Researcher: The target is coiled-coil domain-containing protein 167 isoform X3, from Neognathae: MGRRREGLSVAREIDGLEEKLAHCRQSLEEVDLKLRGEKLSPEGRKSLERERNLLMTKADSYGMLLACLQAPVDQCVNSLTAL
The starting binder is a nanobody: QVQLVESGGGSVQAGGSLRLSCAASGNNFRIYVMGWFRQAPGKEREGVAALNTVNGSTYYADSVKGRFTVSLDNAKNTVYLQMNSLKPEDTALYYCAALALVYDDDLDVEVVYHYWGQGTQVTVSA

Predicted structure:
Amino acid sequence: MGRRREGLSVAREIDGLEEKLAHCRQSLEEVDLKLRGEKLSPEGRKSLERERNLLMTKADSYGMLLACLQAPVDQCVNSLTAL
Amino acid sequence: QVQLVESGGGSVQAGGSLRLSCAASGNNFRIYVMGWFRQAPGKEREGVAALNTVNGSTYYADSVKGRFTVSLDNAKNTVYLQMNSLKPEDTALYYCAALALVYDDDLDVEVVYHYWGQGTQVTVSA
């Protein structure tokens, strides 16, 4: 087995991010269903809202990276300036 | 977290050259875009050059095309800006910026963060 130099292809990177984003969206749907339940304690609601916020942040991150990989790089520069 | 450190700024006469460096360091990160911005006194910050580290594509502002070249050393997580044929209007504070995916140990998630260096001064005299 020779050592090989690994470069990620753009297509493989996009597929990986799309899979991660899809998983986040599925998890968000599950959390949103639990939050619509009427028998949540205040502590249970707070915990689910924290989880929802973390999943939303993760999904936003993957979405931003997908946009950068699929758009001209000058649009990625604009994302940096929007800080 | 990630730190960006610029170096290579200085003073040069018009027509001269400078090479800026920006080294990224930290734990559990991957940089997707690195770029250079500049701000002259009394002007808005503007993008100068950028590089997508995944596909290698580059961006240059019209005012620097043909004179500036951005490049990457992946092994060192370092981006360079080669600045040739410098003009007095290139005088500015030059910042490195990066878009990075970072594993945040406190939040236990991957998050995209923007990072900025402190800047390095470039002064071009007539």
Numbering runs sequentially along each chain. Where does the binder sit?

Modeller: On a mostly helical surface. The target offers acidic Glu6 and Glu13, basic Lys20 and Lys58, and many nonpolar side chains, among them Val10, Leu54, Leu65, Leu69, Val73, Val77 and Leu80, with Leu83 in a loop. In the starting model, binder Arg30 and Tyr32 in CDR1 meet target Glu13, CDR2 lies near Val10, Leu69 and Val73, and the long CDR3 runs from Leu54 to Leu83. Both the structures and the binding outcomes discussed here are computed from models of the complex; none is measured.

Researcher: Trial 1 replaces two residues of the starting design: asparagine 52 to phenylalanine in CDR2 and glutamate 110 to proline in CDR3. Which direction does predicted binding move?

Modeller: Downward, plainly. Asn52 makes only slight contact with target Cys68, Leu69 and Val73, whereas Phe52 packs against Val73 and Cys76. Glu110 starts with a salt bridge to target Lys20 and a hydrogen bond to Tyr62; Pro110 merely grazes Ser61 and Tyr62. Proline has no charge to offer Lys20, which may contribute, but the pair can't be separated. Neither replacement is kept.

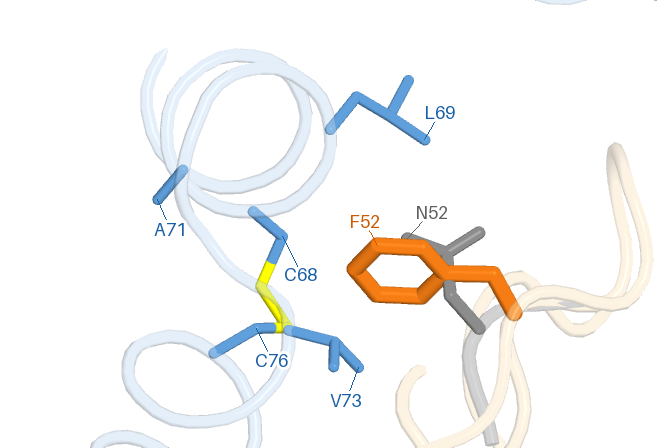
Asparagine 52 to phenylalanine, with the old side chain gray, the new one orange, and target Cys68, Leu69, Ala71, Val73 and Cys76 blue. These views use one predicted model apiece and draw its polar contacts as dashes; the description keeps to bonds found in a majority of the models.

Researcher: Trial 2 takes valine 112 to tyrosine, in CDR3. Would that leave the binder binding the target any differently from the running best?

Modeller: Yes, far more weakly, by prediction. Val112 makes a backbone hydrogen bond to target Ser61 and packs against Ser61, Met64 and Leu65. With Tyr112 the model no longer places the binder with confidence, so no new contacts can be read. Tyrosine's extra bulk is probably hard to fit where valine sat. Val112 stays.

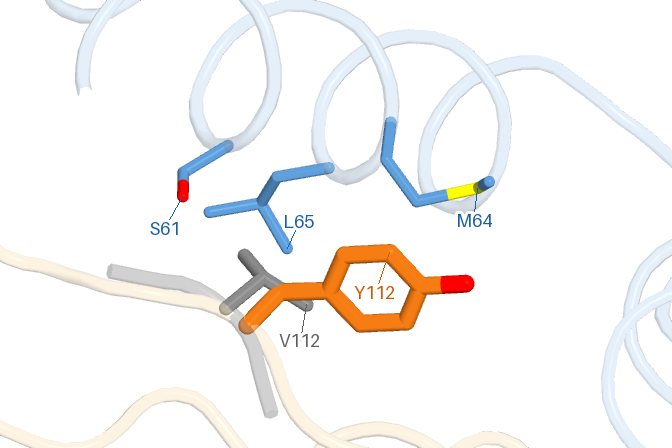
Valine 112 to tyrosine, beside target Ser61, Met64 and Leu65.

Researcher: Trial 3 pairs threonine 58 to methionine in CDR2 with glutamate 110 to valine in CDR3. Assess whether this damages predicted binding.

Modeller: It does; modelled binding suffers plainly. Thr58 has only a faint contact with target Val73, while Glu110 has its salt bridge to Lys20 and hydrogen bond to Tyr62. The new complex isn't placed reliably, so the fate of both positions is unclear. Valine, being uncharged, can't replace the salt bridge, a possible factor, though the methionine came along too. The running best is still the starting design.

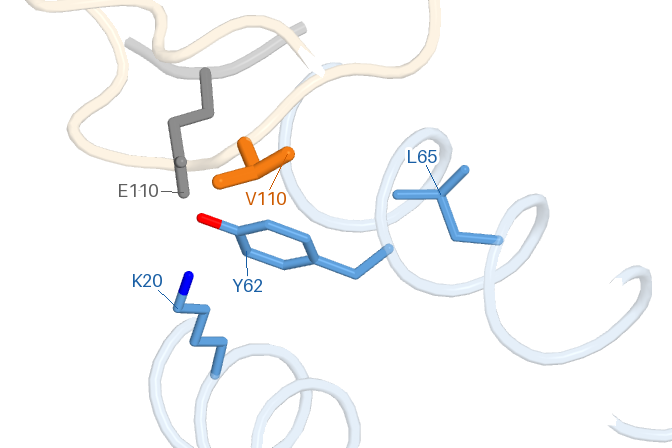
Glutamate 110 to valine, laid onto the earlier design's pose, with target Lys20, Tyr62 and Leu65.

Researcher: Trial 4 returns to position 112: valine 112 to glutamine. Which direction does predicted binding move?

Modeller: Downward, by a large margin. The contacts at stake are again the backbone hydrogen bond to target Ser61 and the packing on Ser61, Met64 and Leu65. Again the model settles on no dependable placement. Glutamine's polar end is likely a poor match for Met64 and Leu65. Val112 is retained.

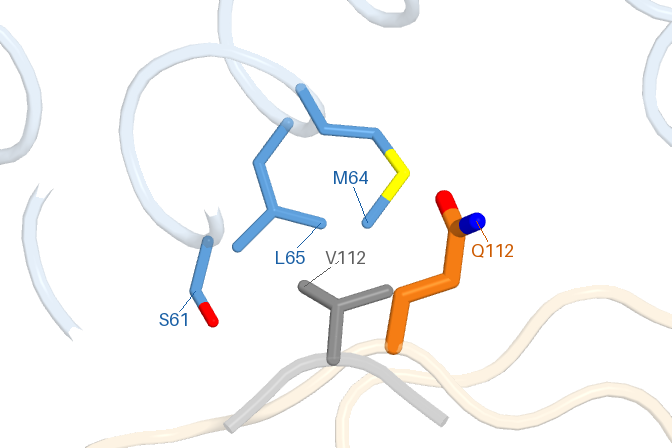
Valine 112 to glutamine, beside target Ser61, Met64 and Leu65.

Researcher: Trial 5 combines arginine 30 to threonine in CDR1 with alanine 98 to valine in CDR3. Would the binder bind any differently from the running best?

Modeller: Yes, more weakly, according to the prediction. Arg30 forms a salt bridge with target Glu13; Thr30 holds no lasting contact. Residue 98 has only a marginal contact with Leu80 before and after, and neighbouring Ala97 loses its packing there. Losing the charge pair might contribute, but two replacements arrived together. Both are dropped.

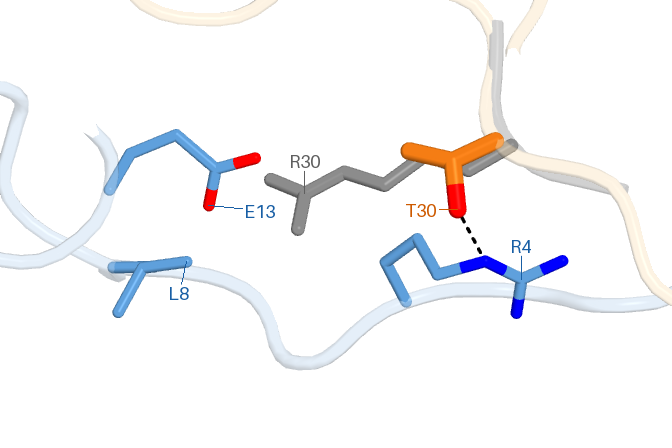
Arginine 30 to threonine, with target Arg4, Leu8 and Glu13.

Researcher: Trial 6 takes asparagine 52 to arginine, in CDR2. Does it damage predicted binding?

Modeller: It doesn't; modelled binding improves. Asn52 had only slight contacts with target Cys68, Leu69 and Val73. The Arg52 side chain hydrogen-bonds to the backbone of Cys68 and Ala71 and packs on Leu69 and Val73, though binder Ser57 loses its packing on Val73. Arginine is long and can both hydrogen-bond and pack, which probably suits this spot. Arg52 joins the running best.

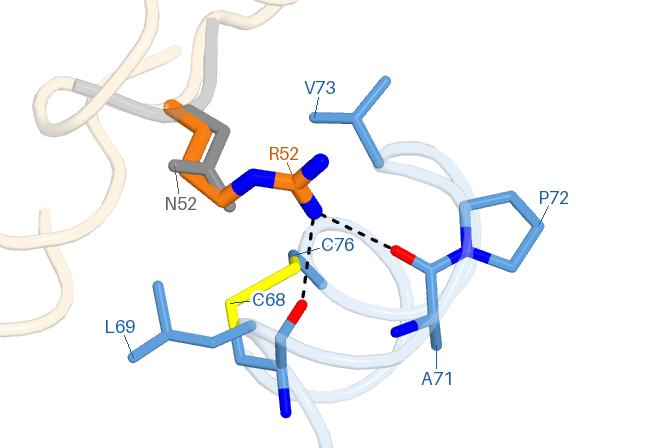
Asparagine 52 to arginine, with target Cys68, Leu69, Ala71, Pro72, Val73 and Cys76.

Researcher: With Arg52 in place, trial 7 takes arginine 30 to histidine, in CDR1. Which direction does predicted binding move?

Modeller: Nowhere; it stays about flat. The salt bridge to target Glu13 gives way to a light touch from His30. Elsewhere, binder Val54 gains packing on Ser9, and Arg52 loses its hydrogen bond to Cys68. The Arg30 salt bridge therefore seems not to be decisive by itself. The running best keeps Arg30.

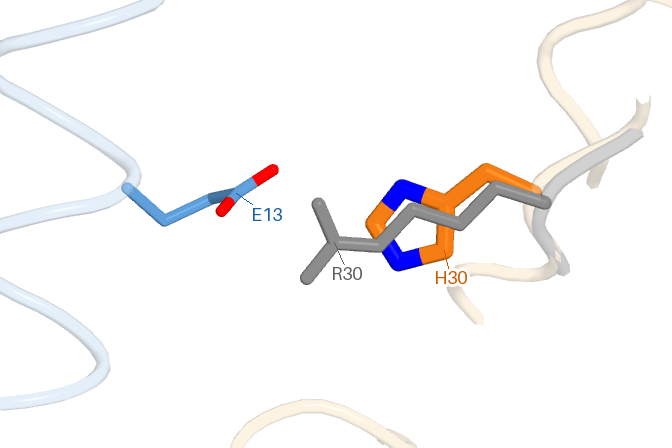
Arginine 30 to histidine, beside target Glu13.

Researcher: Trial 8 joins tyrosine 32 to arginine in CDR1 with histidine 114 to leucine in CDR3. Would binding differ from the running best?

Modeller: Yes, it is predicted to be far weaker. Tyr32 hydrogen-bonds to target Glu13 and packs on Glu13, Leu65 and Leu69. His114 hydrogen-bonds to the backbone of Ser79 and packs on Leu80 and Leu83. The model offers no trustworthy placement once both change. Arginine lacks the aromatic ring that packs on those leucines, and leucine can't make the side-chain hydrogen bond; either loss could matter. Tyr32 and His114 remain.

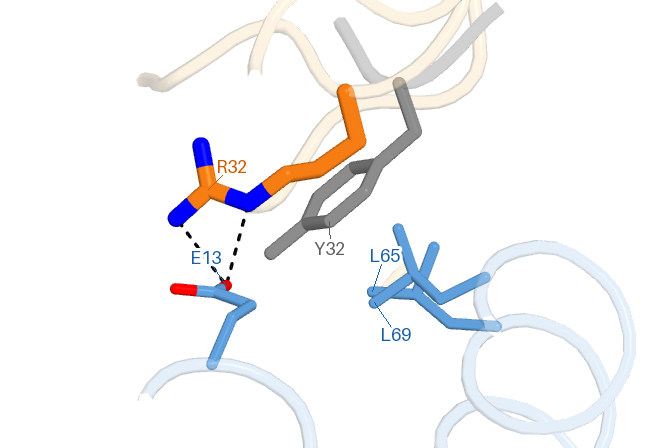
Tyrosine 32 to arginine, with target Glu13, Leu65 and Leu69.

Researcher: Trial 9 takes asparagine 55 to glutamate, in CDR2. Assess whether that damages predicted binding.

Modeller: It doesn't; predicted binding improves. Asn55 packs on target Val10; Glu55 packs on Val10 and Glu6, and Val54 gains Glu13. On the other side, Val33 loses Cys76, and the Glu110 salt bridge with Lys20 drops out of this model. The contacts don't explain the gain, particularly as Glu55 and Glu6 carry like charges. Glu55 is carried forward.

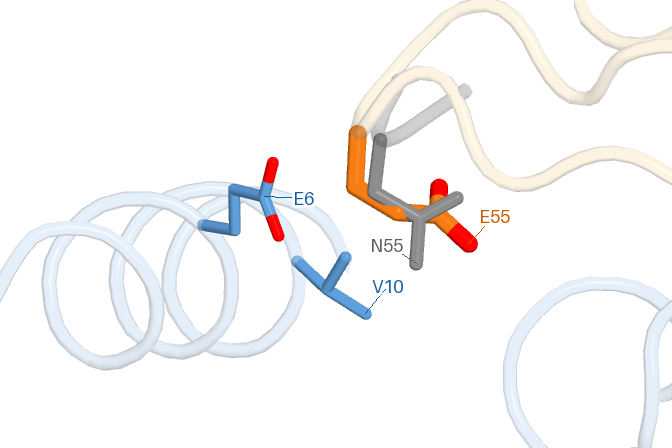
Asparagine 55 to glutamate, with target Glu6 and Val10.

Researcher: Trial 10 changes two CDR3 residues: valine 112 to leucine and histidine 114 to serine. Which way does predicted binding go?

Modeller: Upward. Leu112 keeps the backbone hydrogen bond to target Ser61 and the packing on Ser61, Met64 and Leu65, and adds Leu83. Ser114 exchanges a side-chain hydrogen bond to the Ser79 backbone for ones to the Leu80 and Leu83 backbones, still packing on Leu80 but no longer on Leu83. Leucine's larger nonpolar side chain may help, but the credit can't be divided. Both enter the running best.

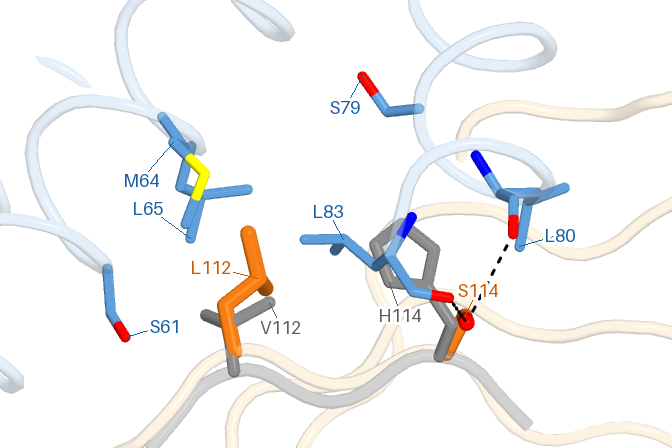
Valine 112 to leucine and histidine 114 to serine, with target Ser61, Met64, Leu65, Ser79, Leu80 and Leu83.

Researcher: Trial 11 also works in CDR3: leucine 99 to threonine and valine 111 to lysine. Would the binder bind any differently?

Modeller: No, essentially no differently, by prediction. Leu99 packs on target Ser79, Leu80 and Leu83; Thr99 keeps only Leu80. Residue 111 packs on Thr57 either way. Nearby contacts shift in both directions, including a gain for Leu101 on Leu65 and a loss for Tyr32 on Leu69, which may roughly cancel. Leu99 and Val111 stay.

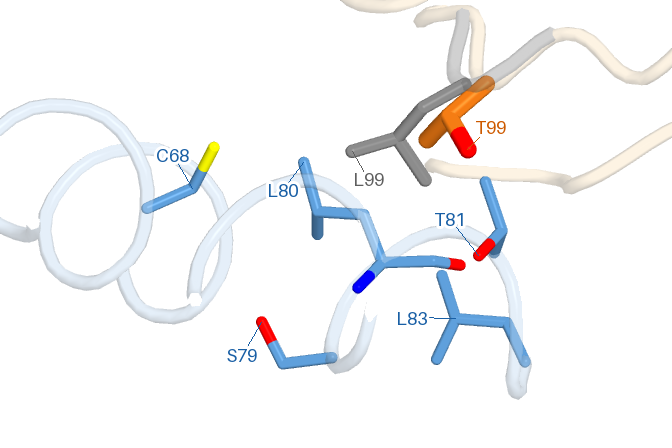
Leucine 99 to threonine, with target Cys68, Ser79, Leu80, Thr81 and Leu83.

Researcher: Trial 12 pairs valine 33 to leucine in CDR1 with aspartate 108 to glycine in CDR3. Does this damage predicted binding?

Modeller: It doesn't; modelled binding improves. Val33 packs on target Cys76 and Leu80, and Leu33 adds Val77. Asp108 had just a faint contact with Lys58, and Gly108 has none that persists. Leucine's extra nonpolar reach is a plausible contributor, but the glycine's share is unknown. Both replacements are carried forward.

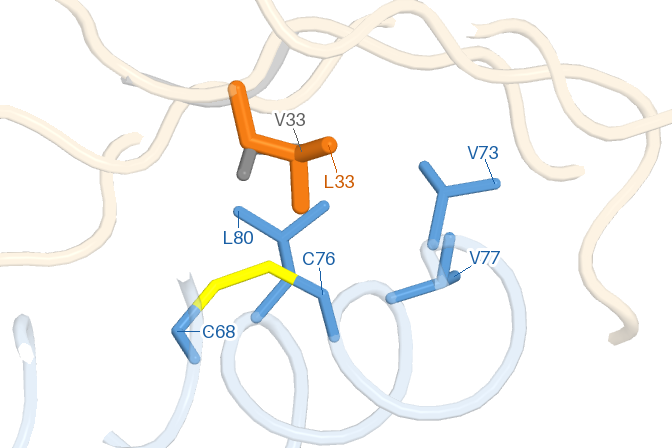
Valine 33 to leucine, with target Cys68, Val73, Cys76, Val77 and Leu80.

Researcher: Trial 13 takes tyrosine 113 to arginine, in CDR3. Which direction does predicted binding move?

Modeller: Nowhere; it stays about level. Tyr113 only skims target Leu83, and Arg113 makes no lasting contact. With so little touching the target, there was probably little to lose. Tyr113 stays.

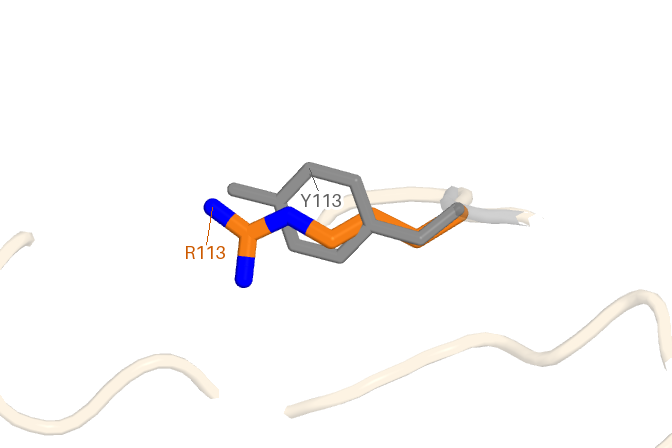
Tyrosine 113 to arginine, with no target residue close enough to be drawn.

Researcher: Trial 14 joins serine 57 to alanine in CDR2 with aspartate 105 to glutamate in CDR3. Is binding any different from the running best?

Modeller: No, the prediction is essentially unchanged. Residue 57 packs on target Val73 as serine or alanine, so the hydroxyl appears dispensable. Residue 105 has no stable target contact in either form. Neither replacement is adopted.

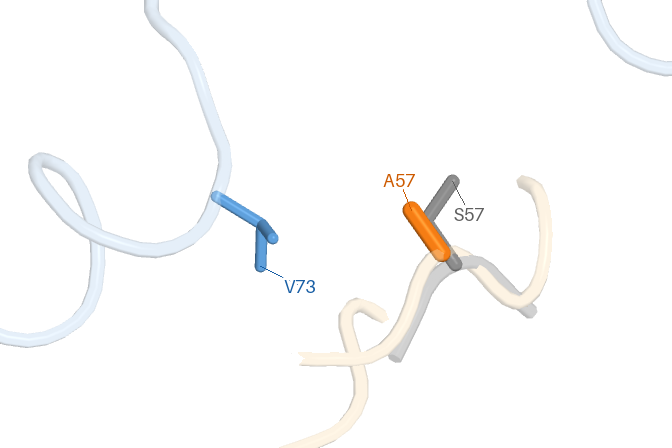
Serine 57 to alanine, beside target Val73.

Researcher: Trial 15 combines alanine 97 to lysine with leucine 112 to isoleucine, both in CDR3. Assess the effect on predicted binding.

Modeller: It is damaging; predicted binding suffers plainly. Lys97 still packs on target Leu80 and adds side-chain hydrogen bonds to the backbone of Leu80 and Leu83. Ile112 keeps the backbone hydrogen bond to Ser61 and the packing on Ser61, Met64 and Leu65, but loses Leu83. Leu33 and Phe37 also lose Val77. The lost nonpolar contact may outweigh the new hydrogen bonds, though neither replacement can be blamed alone. Ala97 and Leu112 remain.

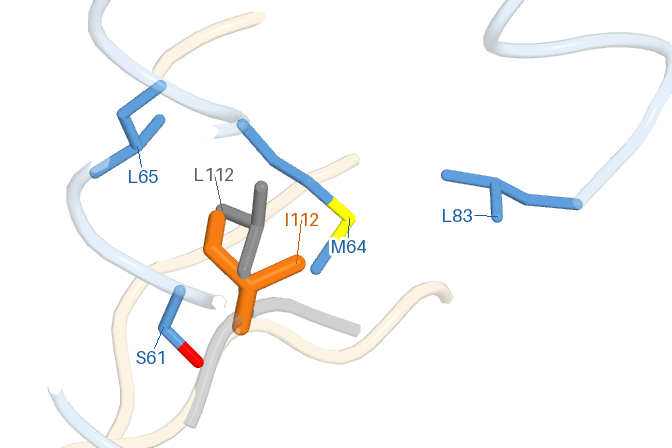
Leucine 112 to isoleucine, with target Ser61, Met64, Leu65 and Leu83.

Researcher: Trial 16 tests serine 57 to alanine by itself. Which direction does predicted binding move?

Modeller: Nowhere; it holds about steady. Ala57 packs on target Val73 just as Ser57 does, which again suggests that the hydroxyl adds little. The running best keeps Ser57.

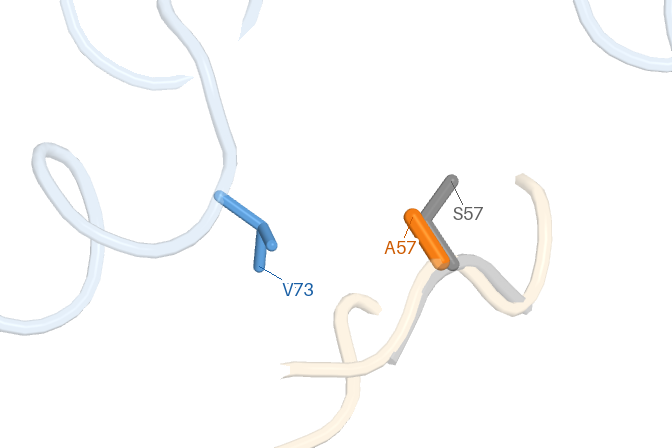
Serine 57 to alanine as a single replacement, beside target Val73.

Researcher: Trial 17 takes alanine 98 to phenylalanine, in CDR3. Would this bind differently from the running best?

Modeller: No, about the same, by prediction. Residue 98 stays at the margin of target Leu80 even as phenylalanine, so the added bulk seems to gain little. Leu99 picks up Leu80 while Leu33 loses Val77. Ala98 stays.

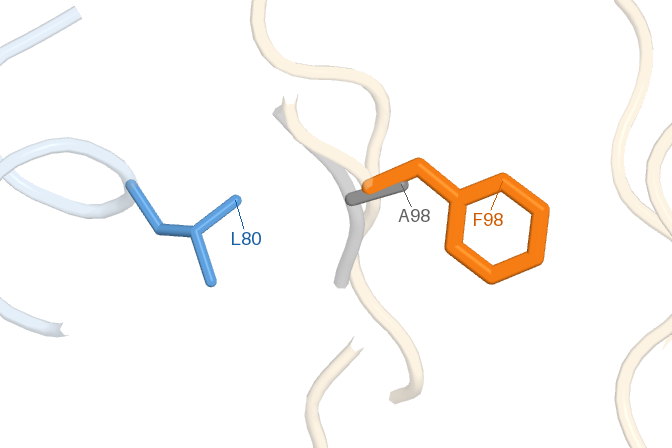
Alanine 98 to phenylalanine, beside target Leu80.

Researcher: Which design stands as the overall best?

Modeller: The one reached in trial 12, carrying Leu33, Arg52, Glu55, Gly108, Leu112 and Ser114. It is predicted to bind far better than the starting design, and its modelled interface is confident.
Final binder: QVQLVESGGGSVQAGGSLRLSCAASGNNFRIYLMGWFRQAPGKEREGVAALRTVEGSTYYADSVKGRFTVSLDNAKNTVYLQMNSLKPEDTALYYCAALALVYDDDLGVEVLYSYWGQGTQVTVSA

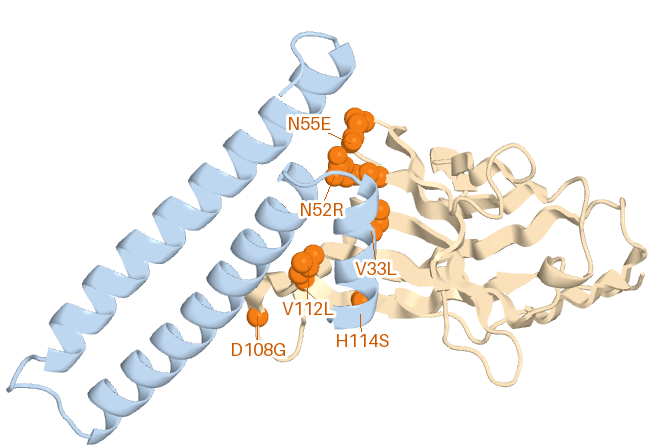
The whole final complex, target pale blue and binder pale orange, with the side chains that differ from the start as orange spheres.

Researcher: What does this target want from a binder?

Modeller: The predictions favor a medium-sized nonpolar side chain at 112, against target Met64 and Leu65. Leucine is in the best design and valine works, while tyrosine and glutamine are each strongly disfavored; isoleucine was tried only alongside Lys97, in a pair that fared worse. At 52, they favor a long side chain that can both hydrogen-bond and pack, and arginine improved the prediction alone. Glutamate at 55 also helped alone, for reasons the contacts leave open. Leucine at 33 and serine at 114 look favorable, but each arrived with a partner.

Keeping Tyr32 near Glu13, Leu65 and Leu69, and Glu110 near Lys20 and Tyr62, looks prudent. Every trial replacing either one fared worse, always in a pair, and the Glu110 salt bridge isn't present in every model. Positions 57, 98 and 113 tolerated the single replacements tried, as did 30 with histidine, so they offer freedom more than gain. Above all, the predictions advise against bulky or polar side chains at 112, and against assuming that an added contact means stronger binding.